# Mutating an antibody Fv against a USP8_dimer domain-containing protein

The target was a USP8_dimer domain-containing protein from Panagrellus redivivus, or possibly one domain of it: MPLIKVCQSLDSLYNIAMAYLTEKDIEKAFGYFLRFVDAVVEQLPKHPNYSSITPEYNDKLCRRTIHAISTAEKLKTEIFKSYCS

The starting Fv had a heavy chain (HC) and a light chain (LC), each numbered sequentially: VH: EVQLQESGPSLVKPSQTLSLTCSVTGDSMTRPFWSWIRKFPGNKLEYMGYIMNPGYTYYHPSLKSRISITRDTSKNQHYLQLSSVTTEDTATYYCANIALSYWGEGTLVTVSA VL: DIVLTQSPATLSVTPGDSVSLSCRASQSVNEILHWYQQKSHESPRLLIKYASERMSGIPSRFSGSGSGTDFTLSINSVETEDFGMYFCQQDNKLPYTFGGGTKLEIK

Modelled complex:
């Protein structure tokens, strides 16, 4: 799969997570944020052309990854409370 | 809950390599990104770098020639090595996740001639 | 590098006072600005993410505001447990940077 298609899939995952977050579907948002993080961390570095990612796009990925992790942490707490309270 | 704990020697001589270990326990849904931060005397904080995986690290430009961050996922540990230390490297060293929401307790490392 | 300038450097108050701590960035960090508390002999504690998002377990007397280059942490009715150092931090652009800190101390 071409690197550009991998990057488009990452953008799509993040945008889907954001859409569910906006709709307050916190369980789906949580799932998509975790899938995004896994794709950035475990999948993207394995691509043969990974070194061709521009510094600008990599910076965007880092910002989105930090946000996805931070939001997933918050959502995990909210989901736990909804089942245990 | 994620818990992080730094370990390593508290005293290092100039020109030697500072080596620290961060041990991670607890629920780690965001396990892939780990950071090192240090706090100098006088309360100045410096973000030193992060590791995502062996081929994807970031190092602060001022440290780039001297720093190495590695990990062992089978032990839930990540490591900091800082070579050729001087007294200016005396600081409290922290490990944290990349979002900086979970921090270790910190370990004071003194570099003394 | 993005420089974060915190003011004042020291703020001496009596418990019950309300205070505002300033963090100014040398270039826009959008809303990607975070606030930490660090008490003596403790690690930093995350208070506010993304300028205004209070973390779970942080008392409601803490609030954050701002965007771009000008950010404020407000503490309404300071309690004795609030004394310590406060840092802002940005991760909008590498290298990630911290402000120089504001010391909140008892008058």
């Amino acid at each position: 799969m071409p690197l550009i298609k991998v990057c488009q899939s990452l953008d799509s995952l993040y945008n889907i997570a954001m859409a569910y977050l906006t709709e307050k579907d916190i369980e789906k948002a949580f799932g998509y944020f975790l899938r995004f993080v896994d794709a950035v961390v475990e999948q993207l570095p394995k691509h043969p052309n990974y070194s061709s990612i521009t510094p600008e796009y990599n910076d965007k990925l880092c910002r989105r990854t930090i946000h996805a992790i931070s939001t997933a942490e918050k959502l995990k707490t909210e989901i736990f409370k909804s089942y245990c309270s | 809950e994620v818990q992080l704990q730094e370990s390593g020697p508290s005293l290092v001589k100039p020109s030697q390599t500072l080596s620290l270990t961060c041990s991670v326990t607890g629920d780690s849904m965001t396990r892939p990104f780990w950071s090192w931060i240090r706090k100098f005397p006088g309360n100045k904080l410096e973000y030193m770098g992060y590791i995502m995986n062996p081929g994807y690290t970031y190092y602060h430009p001022s440290l780039k020639s001297r720093i190495s961050i590695t990990r062992d996922t089978s032990k839930n540990q990540h490591y900091l090595q800082l070579s050729s230390v001087t007294t200016e490297d005396t600081a409290t060293y922290y490990c944290a996740n990349i979002a900086l929401s979970y921090w270790g307790e910190g370990t004071l490392v003194t570099v003394s001639a | 590098d993005i420089v974060l300038t915190q003011s004042p450097a020291t703020l001496s108050v009596t418990p019950g006072d309300s205070v505002s701590l300033s963090c100014r960035a040398s270039q826009s960090v959008n809303e990607i600005l975070h606030w930490y508390q660090q008490k003596s002999h403790e690690s930093p504690r995350l208070l506010i993410k993304y300028a205004s998002e209070r973390m779970s377990g942080i008392p409601s007397r803490f609030s954050g505001s701002g965007s771009g280059t000008d950010f404020t942490l407000s503490i309404n009715s300071v309690e004795t447990e609030d004394f310590g150092m406060y840092f802002c931090q940005q991760d909008n652009k590498l290298p990630y940077t911290f402000g120089g800190g504001t010391k909140l101390e008892i008058k």

Every structure and every verdict on binding here came from computation, not from experiment.

## Trial 1: HC R31F

HC R31F, in CDR-H1, was predicted to stabilize the complex greatly, and the variant became the parent. The arginine had only grazed target Glu42. The phenylalanine settled against target Leu34, Val37 and Ile69, and its backbone hydrogen-bonded to Glu73. That hydrophobic patch probably suited a nonpolar ring much better than a charge. The whole pose shifted too, and HC Thr30 gained hydrogen bonds to target Glu73.

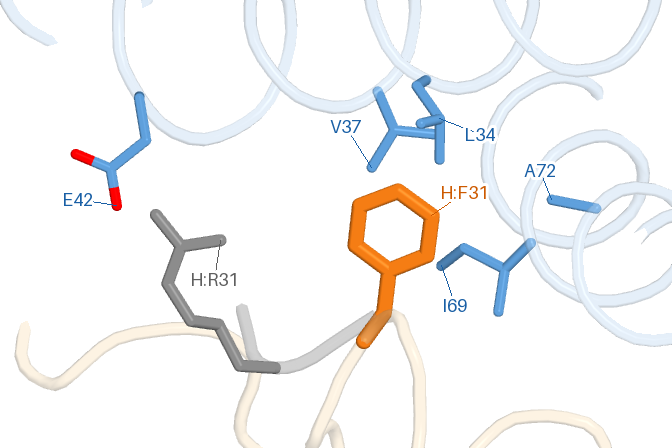
HC R31F, with the old side chain in gray, the new one in orange, and target Leu34, Val37, Glu42, Ile69 and Ala72 in blue. In every panel, a dashed line is a polar contact in that particular model; the text goes by what most predictions agree on, which may be fewer bonds.

## Trial 2: HC F31Y, HC I98V and LC Y96K

Combining HC F31Y, HC I98V in CDR-H3 and LC Y96K in CDR-L3 was expected to hurt badly, so the parent stayed. In the parent, HC Phe31 sat on its hydrophobic patch, HC Ile98 touched target Ile66 and Ile69, and LC Tyr96 skimmed target Cys62 and Ile66. The variant could not be placed reliably. An added hydroxyl, a shorter side chain or a new charge could each have disturbed these nonpolar contacts, but none was tested alone.

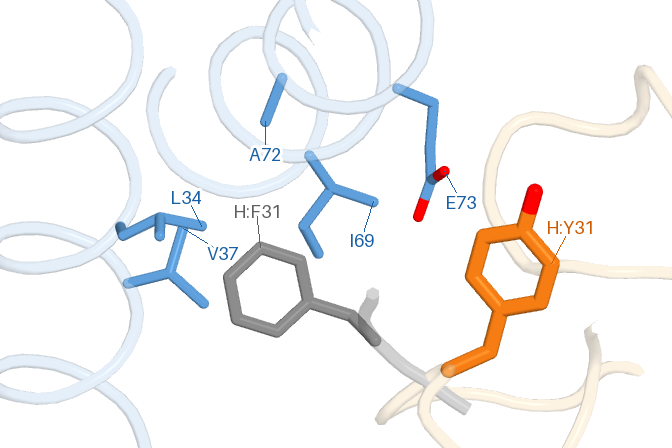
HC F31Y laid onto the parent's pose, near target Leu34, Val37, Ile69, Ala72 and Glu73.

## Trial 3: LC K93R

LC K93R, in CDR-L3, was predicted to be harmless but no improvement, and it was not kept. The lysine already rested against target Asp59, and the arginine added a salt bridge to it. Charged groups give up favorable interactions with water when they pair, which may explain the lack of gain.

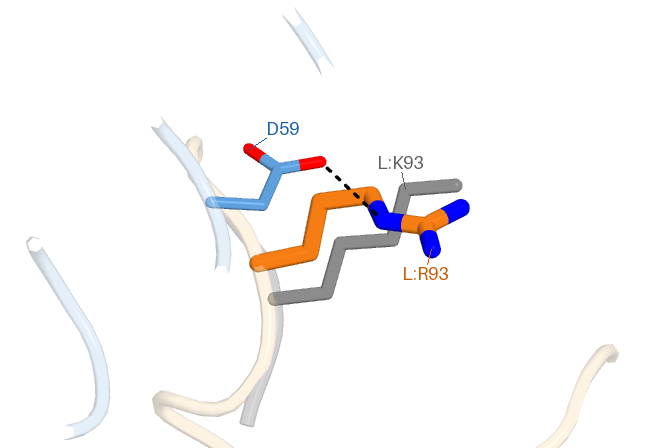
LC K93R beside target Asp59.

## Trial 4: LC Y50V

The CDR-L2 mutation LC Y50V was predicted to destabilize the complex severely and was dropped. The tyrosine had lain against target His67, whereas the valine variant had no dependable binding pose. A short, branched side chain probably could not replace the ring's reach and flat surface.

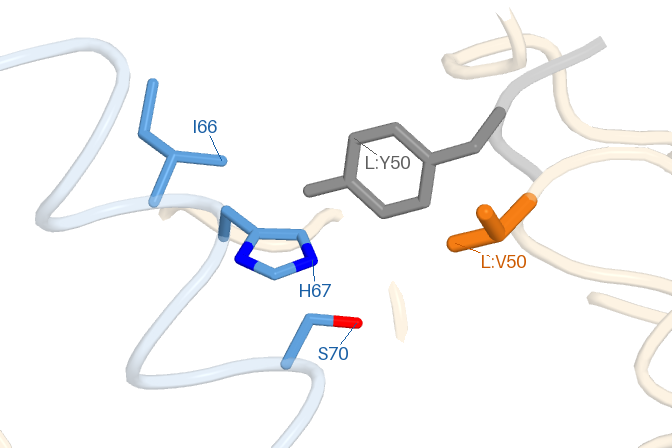
LC Y50V with target Ile66, His67 and Ser70.

## Trial 5: HC M52H

In CDR-H2, HC M52H was predicted to be very harmful, and the methionine stayed. It had fitted against target Val41 and Thr65, while the histidine variant's position on the target was uncertain. A rigid, polar ring was plausibly a poor substitute for a flexible, nonpolar chain.

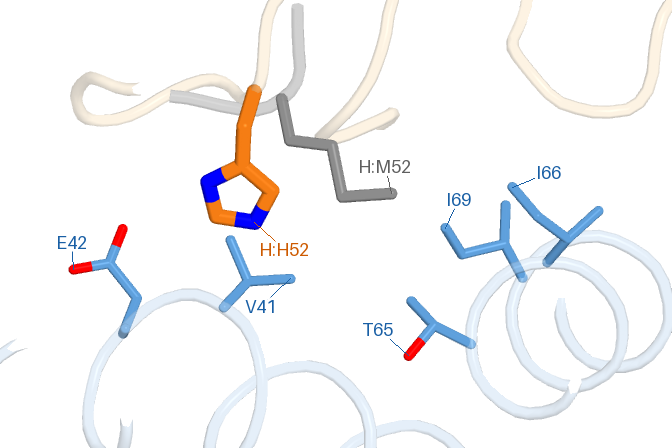
HC M52H overlaid on the parent's pose, among target Val41, Glu42, Thr65, Ile66 and Ile69.

## Trial 6: HC Y56G

Removing a CDR-H2 side chain with HC Y56G was expected to hurt a great deal, leaving the parent unchanged. The tyrosine had covered target Val41 and Pro45, and no trustworthy pose emerged without it. Glycine offers no side chain for packing and makes a loop more flexible, and either could have mattered.

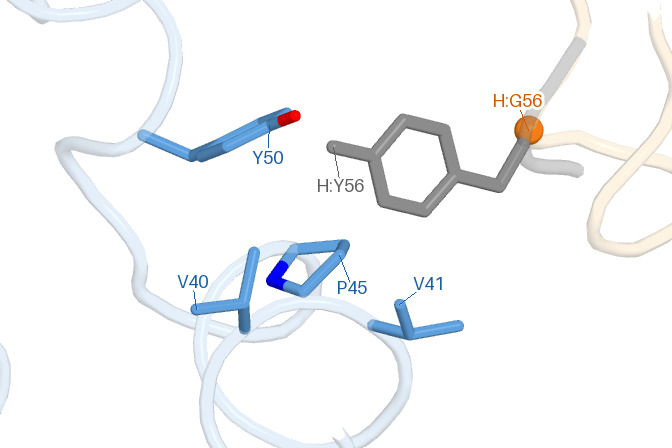
HC Y56G laid onto the parent's pose, with target Val40, Val41, Pro45 and Tyr50.

## Trial 7: HC F31N

HC F31N was predicted to destabilize the complex strongly and was discarded. It put a small amide where the ring had met target Leu34, Val37 and Ile69. The new contacts could not be modelled with confidence, but the outcome fitted the idea that this patch prefers a large, nonpolar partner.

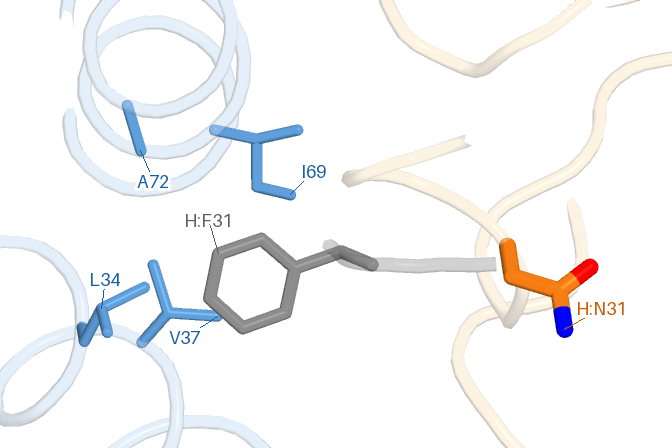
HC F31N superimposed on the parent's pose, near target Leu34, Val37, Ile69 and Ala72.

## Trial 8: LC Y96F

LC Y96F was expected to help, and it joined the parent. The tyrosine had made only glancing contact with target Cys62 and Ile66, whereas the phenylalanine rested against Cys62. Losing the hydroxyl may have let the ring sit more comfortably on this nonpolar surface.

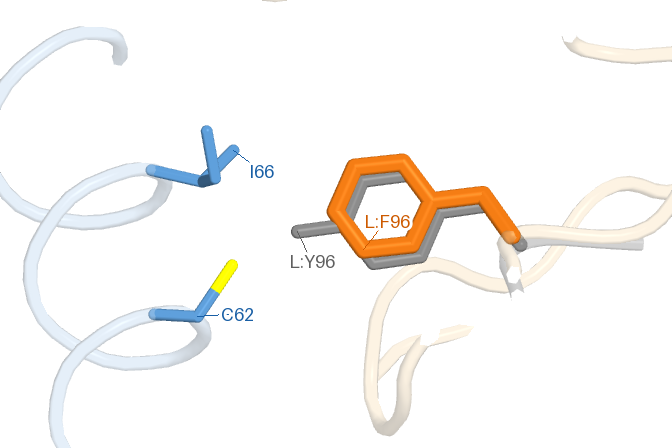
LC Y96F next to target Cys62 and Ile66.

## Trial 9: HC M52L

HC M52L was predicted to be harmful and was not adopted. Leucine kept the contact with target Val41 but lost the one with Thr65. CDR-H1 contacts also changed, with HC Thr30 losing its hydrogen bonds to target Glu73. Together with the histidine result, this suggested that methionine's length and flexibility mattered as well as its hydrophobicity.

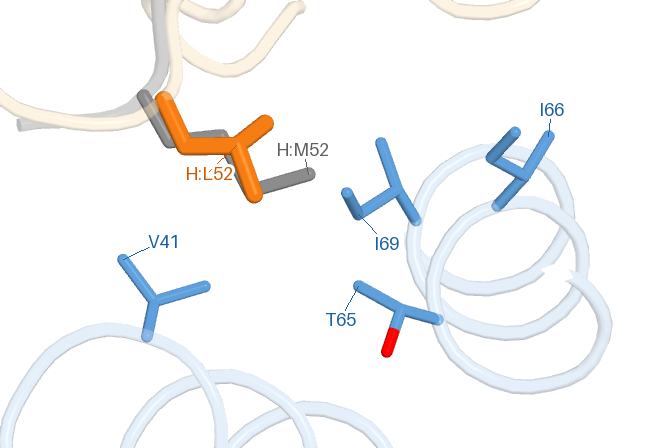
HC M52L with target Val41, Thr65, Ile66 and Ile69.

## Trial 10: HC T30I

Back in CDR-H1, HC T30I was predicted to stabilize the complex and was carried forward. The threonine had hydrogen-bonded to target Glu73 through both side chain and backbone. Isoleucine kept the backbone bond and nestled among target Phe30, Leu34, Ala72, Glu73 and Lys76. The broader packing apparently outweighed both the lost hydroxyl bond and some lost contacts elsewhere, including that of HC Phe33 with target Val37.

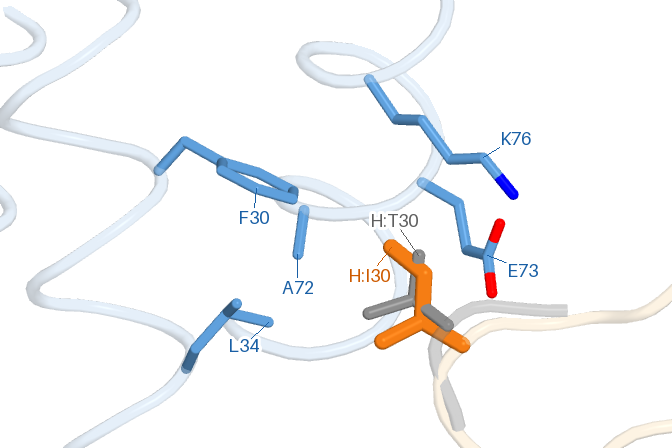
HC T30I among target Phe30, Leu34, Ala72, Glu73 and Lys76.

## Trial 11: HC M29G

At the neighboring position, HC M29G was expected to hurt severely and was rejected. The methionine had leaned on target Glu73, and the glycine variant found no reliable pose. That modest contact hardly explained so large an effect, so the methionine may also have supported the shape of CDR-H1.

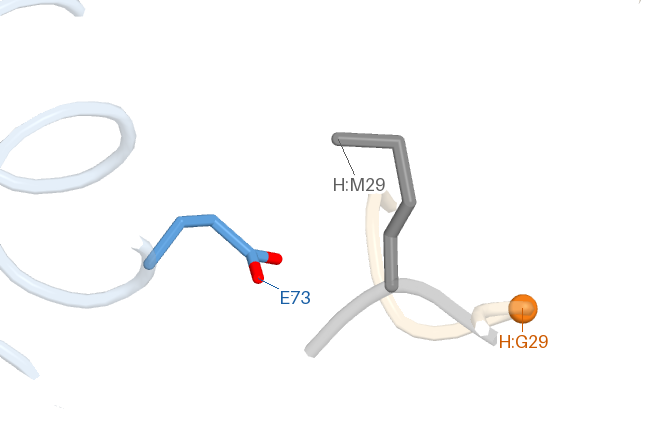
HC M29G overlaid on the parent's pose, beside target Glu73.

## Trial 12: HC N53S, HC Y56R and LC I32Y

Together, HC N53S and HC Y56R in CDR-H2 and LC I32Y in CDR-L1 were predicted to be helpful, and all three entered the parent. HC Asn53 had touched target Val41 and hydrogen-bonded to Glu42, while the serine bonded to the backbone of Val41. HC Arg56 preserved the tyrosine's packing against target Val40 and Val41 and added hydrogen bonds to target Tyr50 and Asn58. LC Tyr32 lay against target Arg63, which the isoleucine had hardly reached.

In exchange, LC Lys49 lost a hydrogen bond to target Ser70, and LC Phe96 came off target Cys62. The new bonds and packing presumably more than compensated, but no single mutation could be credited.

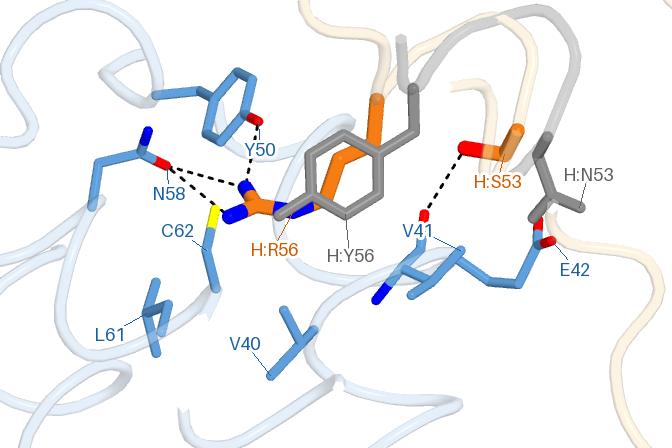
HC Y56R and HC N53S with target Val40, Val41, Glu42, Tyr50, Asn58, Leu61 and Cys62.

## Trial 13: LC Y32W, LC N92D and LC K93Y

The set of LC Y32W, LC N92D and LC K93Y was predicted to destabilize the complex greatly, so the parent stood. The tryptophan kept target Arg63 and reached His67, and the aspartate replaced a backbone hydrogen bond to Arg63 with a salt bridge. However, LC Tyr93 gave up the lysine's contact with target Asp59 and found no lasting substitute. HC Ser53 and HC Arg56 also lost their hydrogen bonds to target Val41 and Asn58, respectively. These losses may have outweighed the gains, though the mutations' separate effects were unknown.

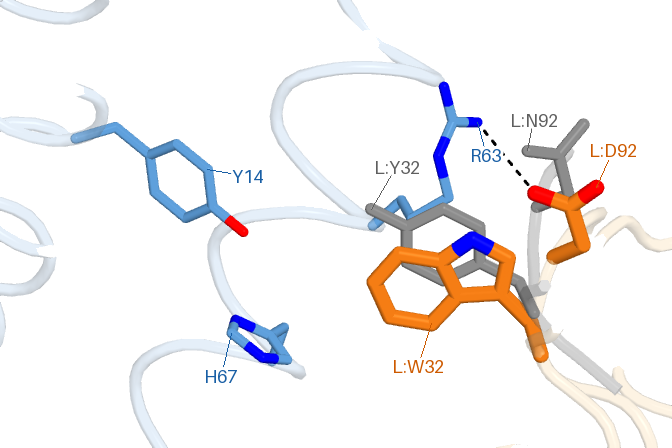
LC Y32W and LC N92D near target Tyr14, Arg63 and His67.

## Trial 14: LC Y32E

On its own, LC Y32E was predicted to be very harmful, and the tyrosine was retained. Despite its opposite charge, the glutamate only brushed target Arg63, where the ring had packed. HC Ser53 again lost its bond to target Val41. A broad surface against the arginine seemed to matter more here than a complementary charge.

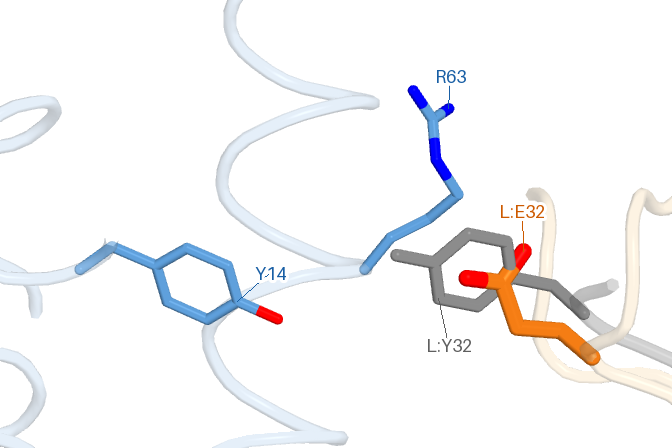
LC Y32E with target Tyr14 and Arg63.

## Trial 15: HC I30F, HC S53P and HC G55N

A variant carrying HC I30F, HC S53P and HC G55N was expected to hurt and was set aside. HC Phe30 still met target Phe30, Leu34 and Lys76 but lacked the isoleucine's packing against Ala72 and Glu73. Proline, which cannot donate a hydrogen bond, lost the serine's link to the backbone of target Val41. HC Asn55 made no consistent contact where glycine had skimmed target Pro45 and Tyr50. Any of the three could have contributed.

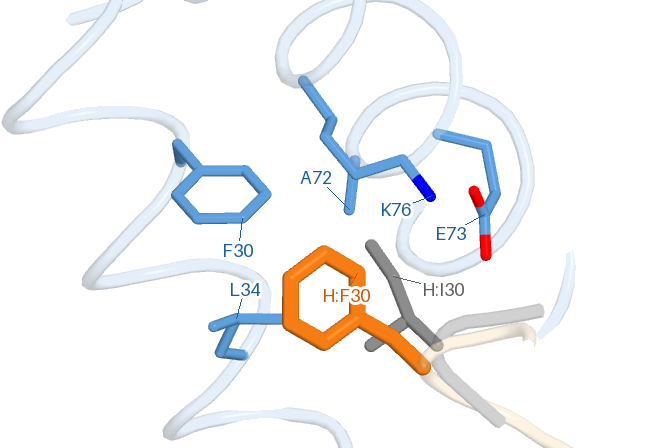
HC I30F among target Phe30, Leu34, Ala72, Glu73 and Lys76.

## Trial 16: HC R56F

HC R56F was predicted to be roughly neutral, and the arginine remained. Phenylalanine gave up the hydrogen bonds to target Tyr50 and Asn58, kept Val40 and Val41, and added Pro45 and Cys62. Meanwhile, HC Tyr50 lost its own contact with target Cys62. Extra nonpolar packing seemed to offset the missing polar bonds.

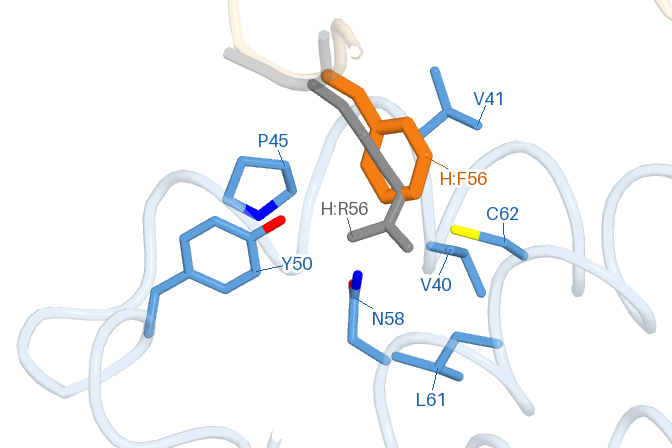
HC R56F with target Val40, Val41, Pro45, Tyr50, Asn58, Leu61 and Cys62.

## The final design

The best design came from trial 12 and carried HC T30I, R31F, N53S and Y56R, plus LC I32Y and Y96F. It had a confidently modelled interface and was predicted to form a far more stable complex than the starting Fv.

Its sequence was: VH: EVQLQESGPSLVKPSQTLSLTCSVTGDSMIFPFWSWIRKFPGNKLEYMGYIMSPGRTYYHPSLKSRISITRDTSKNQHYLQLSSVTTEDTATYYCANIALSYWGEGTLVTVSA VL: DIVLTQSPATLSVTPGDSVSLSCRASQSVNEYLHWYQQKSHESPRLLIKYASERMSGIPSRFSGSGSGTDFTLSINSVETEDFGMYFCQQDNKLPFTFGGGTKLEIK

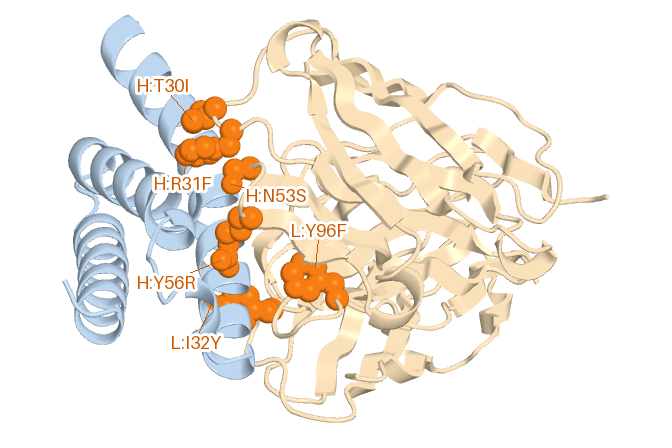
The whole final complex, with the target in pale blue, the binder in pale orange, and side chains that differ from the start as orange spheres.

## What this target wants from a binder

The predictions favored nonpolar side chains against the target's helices. HC Phe31 on target Leu34, Val37 and Ile69 gave the largest gain, and HC Ile30 extended the packing toward target Phe30 and Ala72. Flexible HC Met52 suited target Val41 and Thr65, and phenylalanine was preferred to tyrosine at LC position 96, near target Cys62 and Ile66.

Around that core, they favored LC Tyr50 against target His67 and LC Tyr32 against target Arg63. HC position 56 appeared to need a large side chain on target Val40 and Val41, with arginine and phenylalanine serving about equally. HC Ser53 supplied a hydrogen bond to the target backbone, though its value was never isolated.

The predictions disfavored glycine at HC positions 29 and 56, arginine or asparagine at HC position 31, histidine or leucine at HC position 52, and valine at LC position 50. They also gave little reason to chase charge pairs: a new salt bridge to target Asp59 brought no clear gain, and both variants with a new acidic residue near target Arg63 were expected to hurt badly.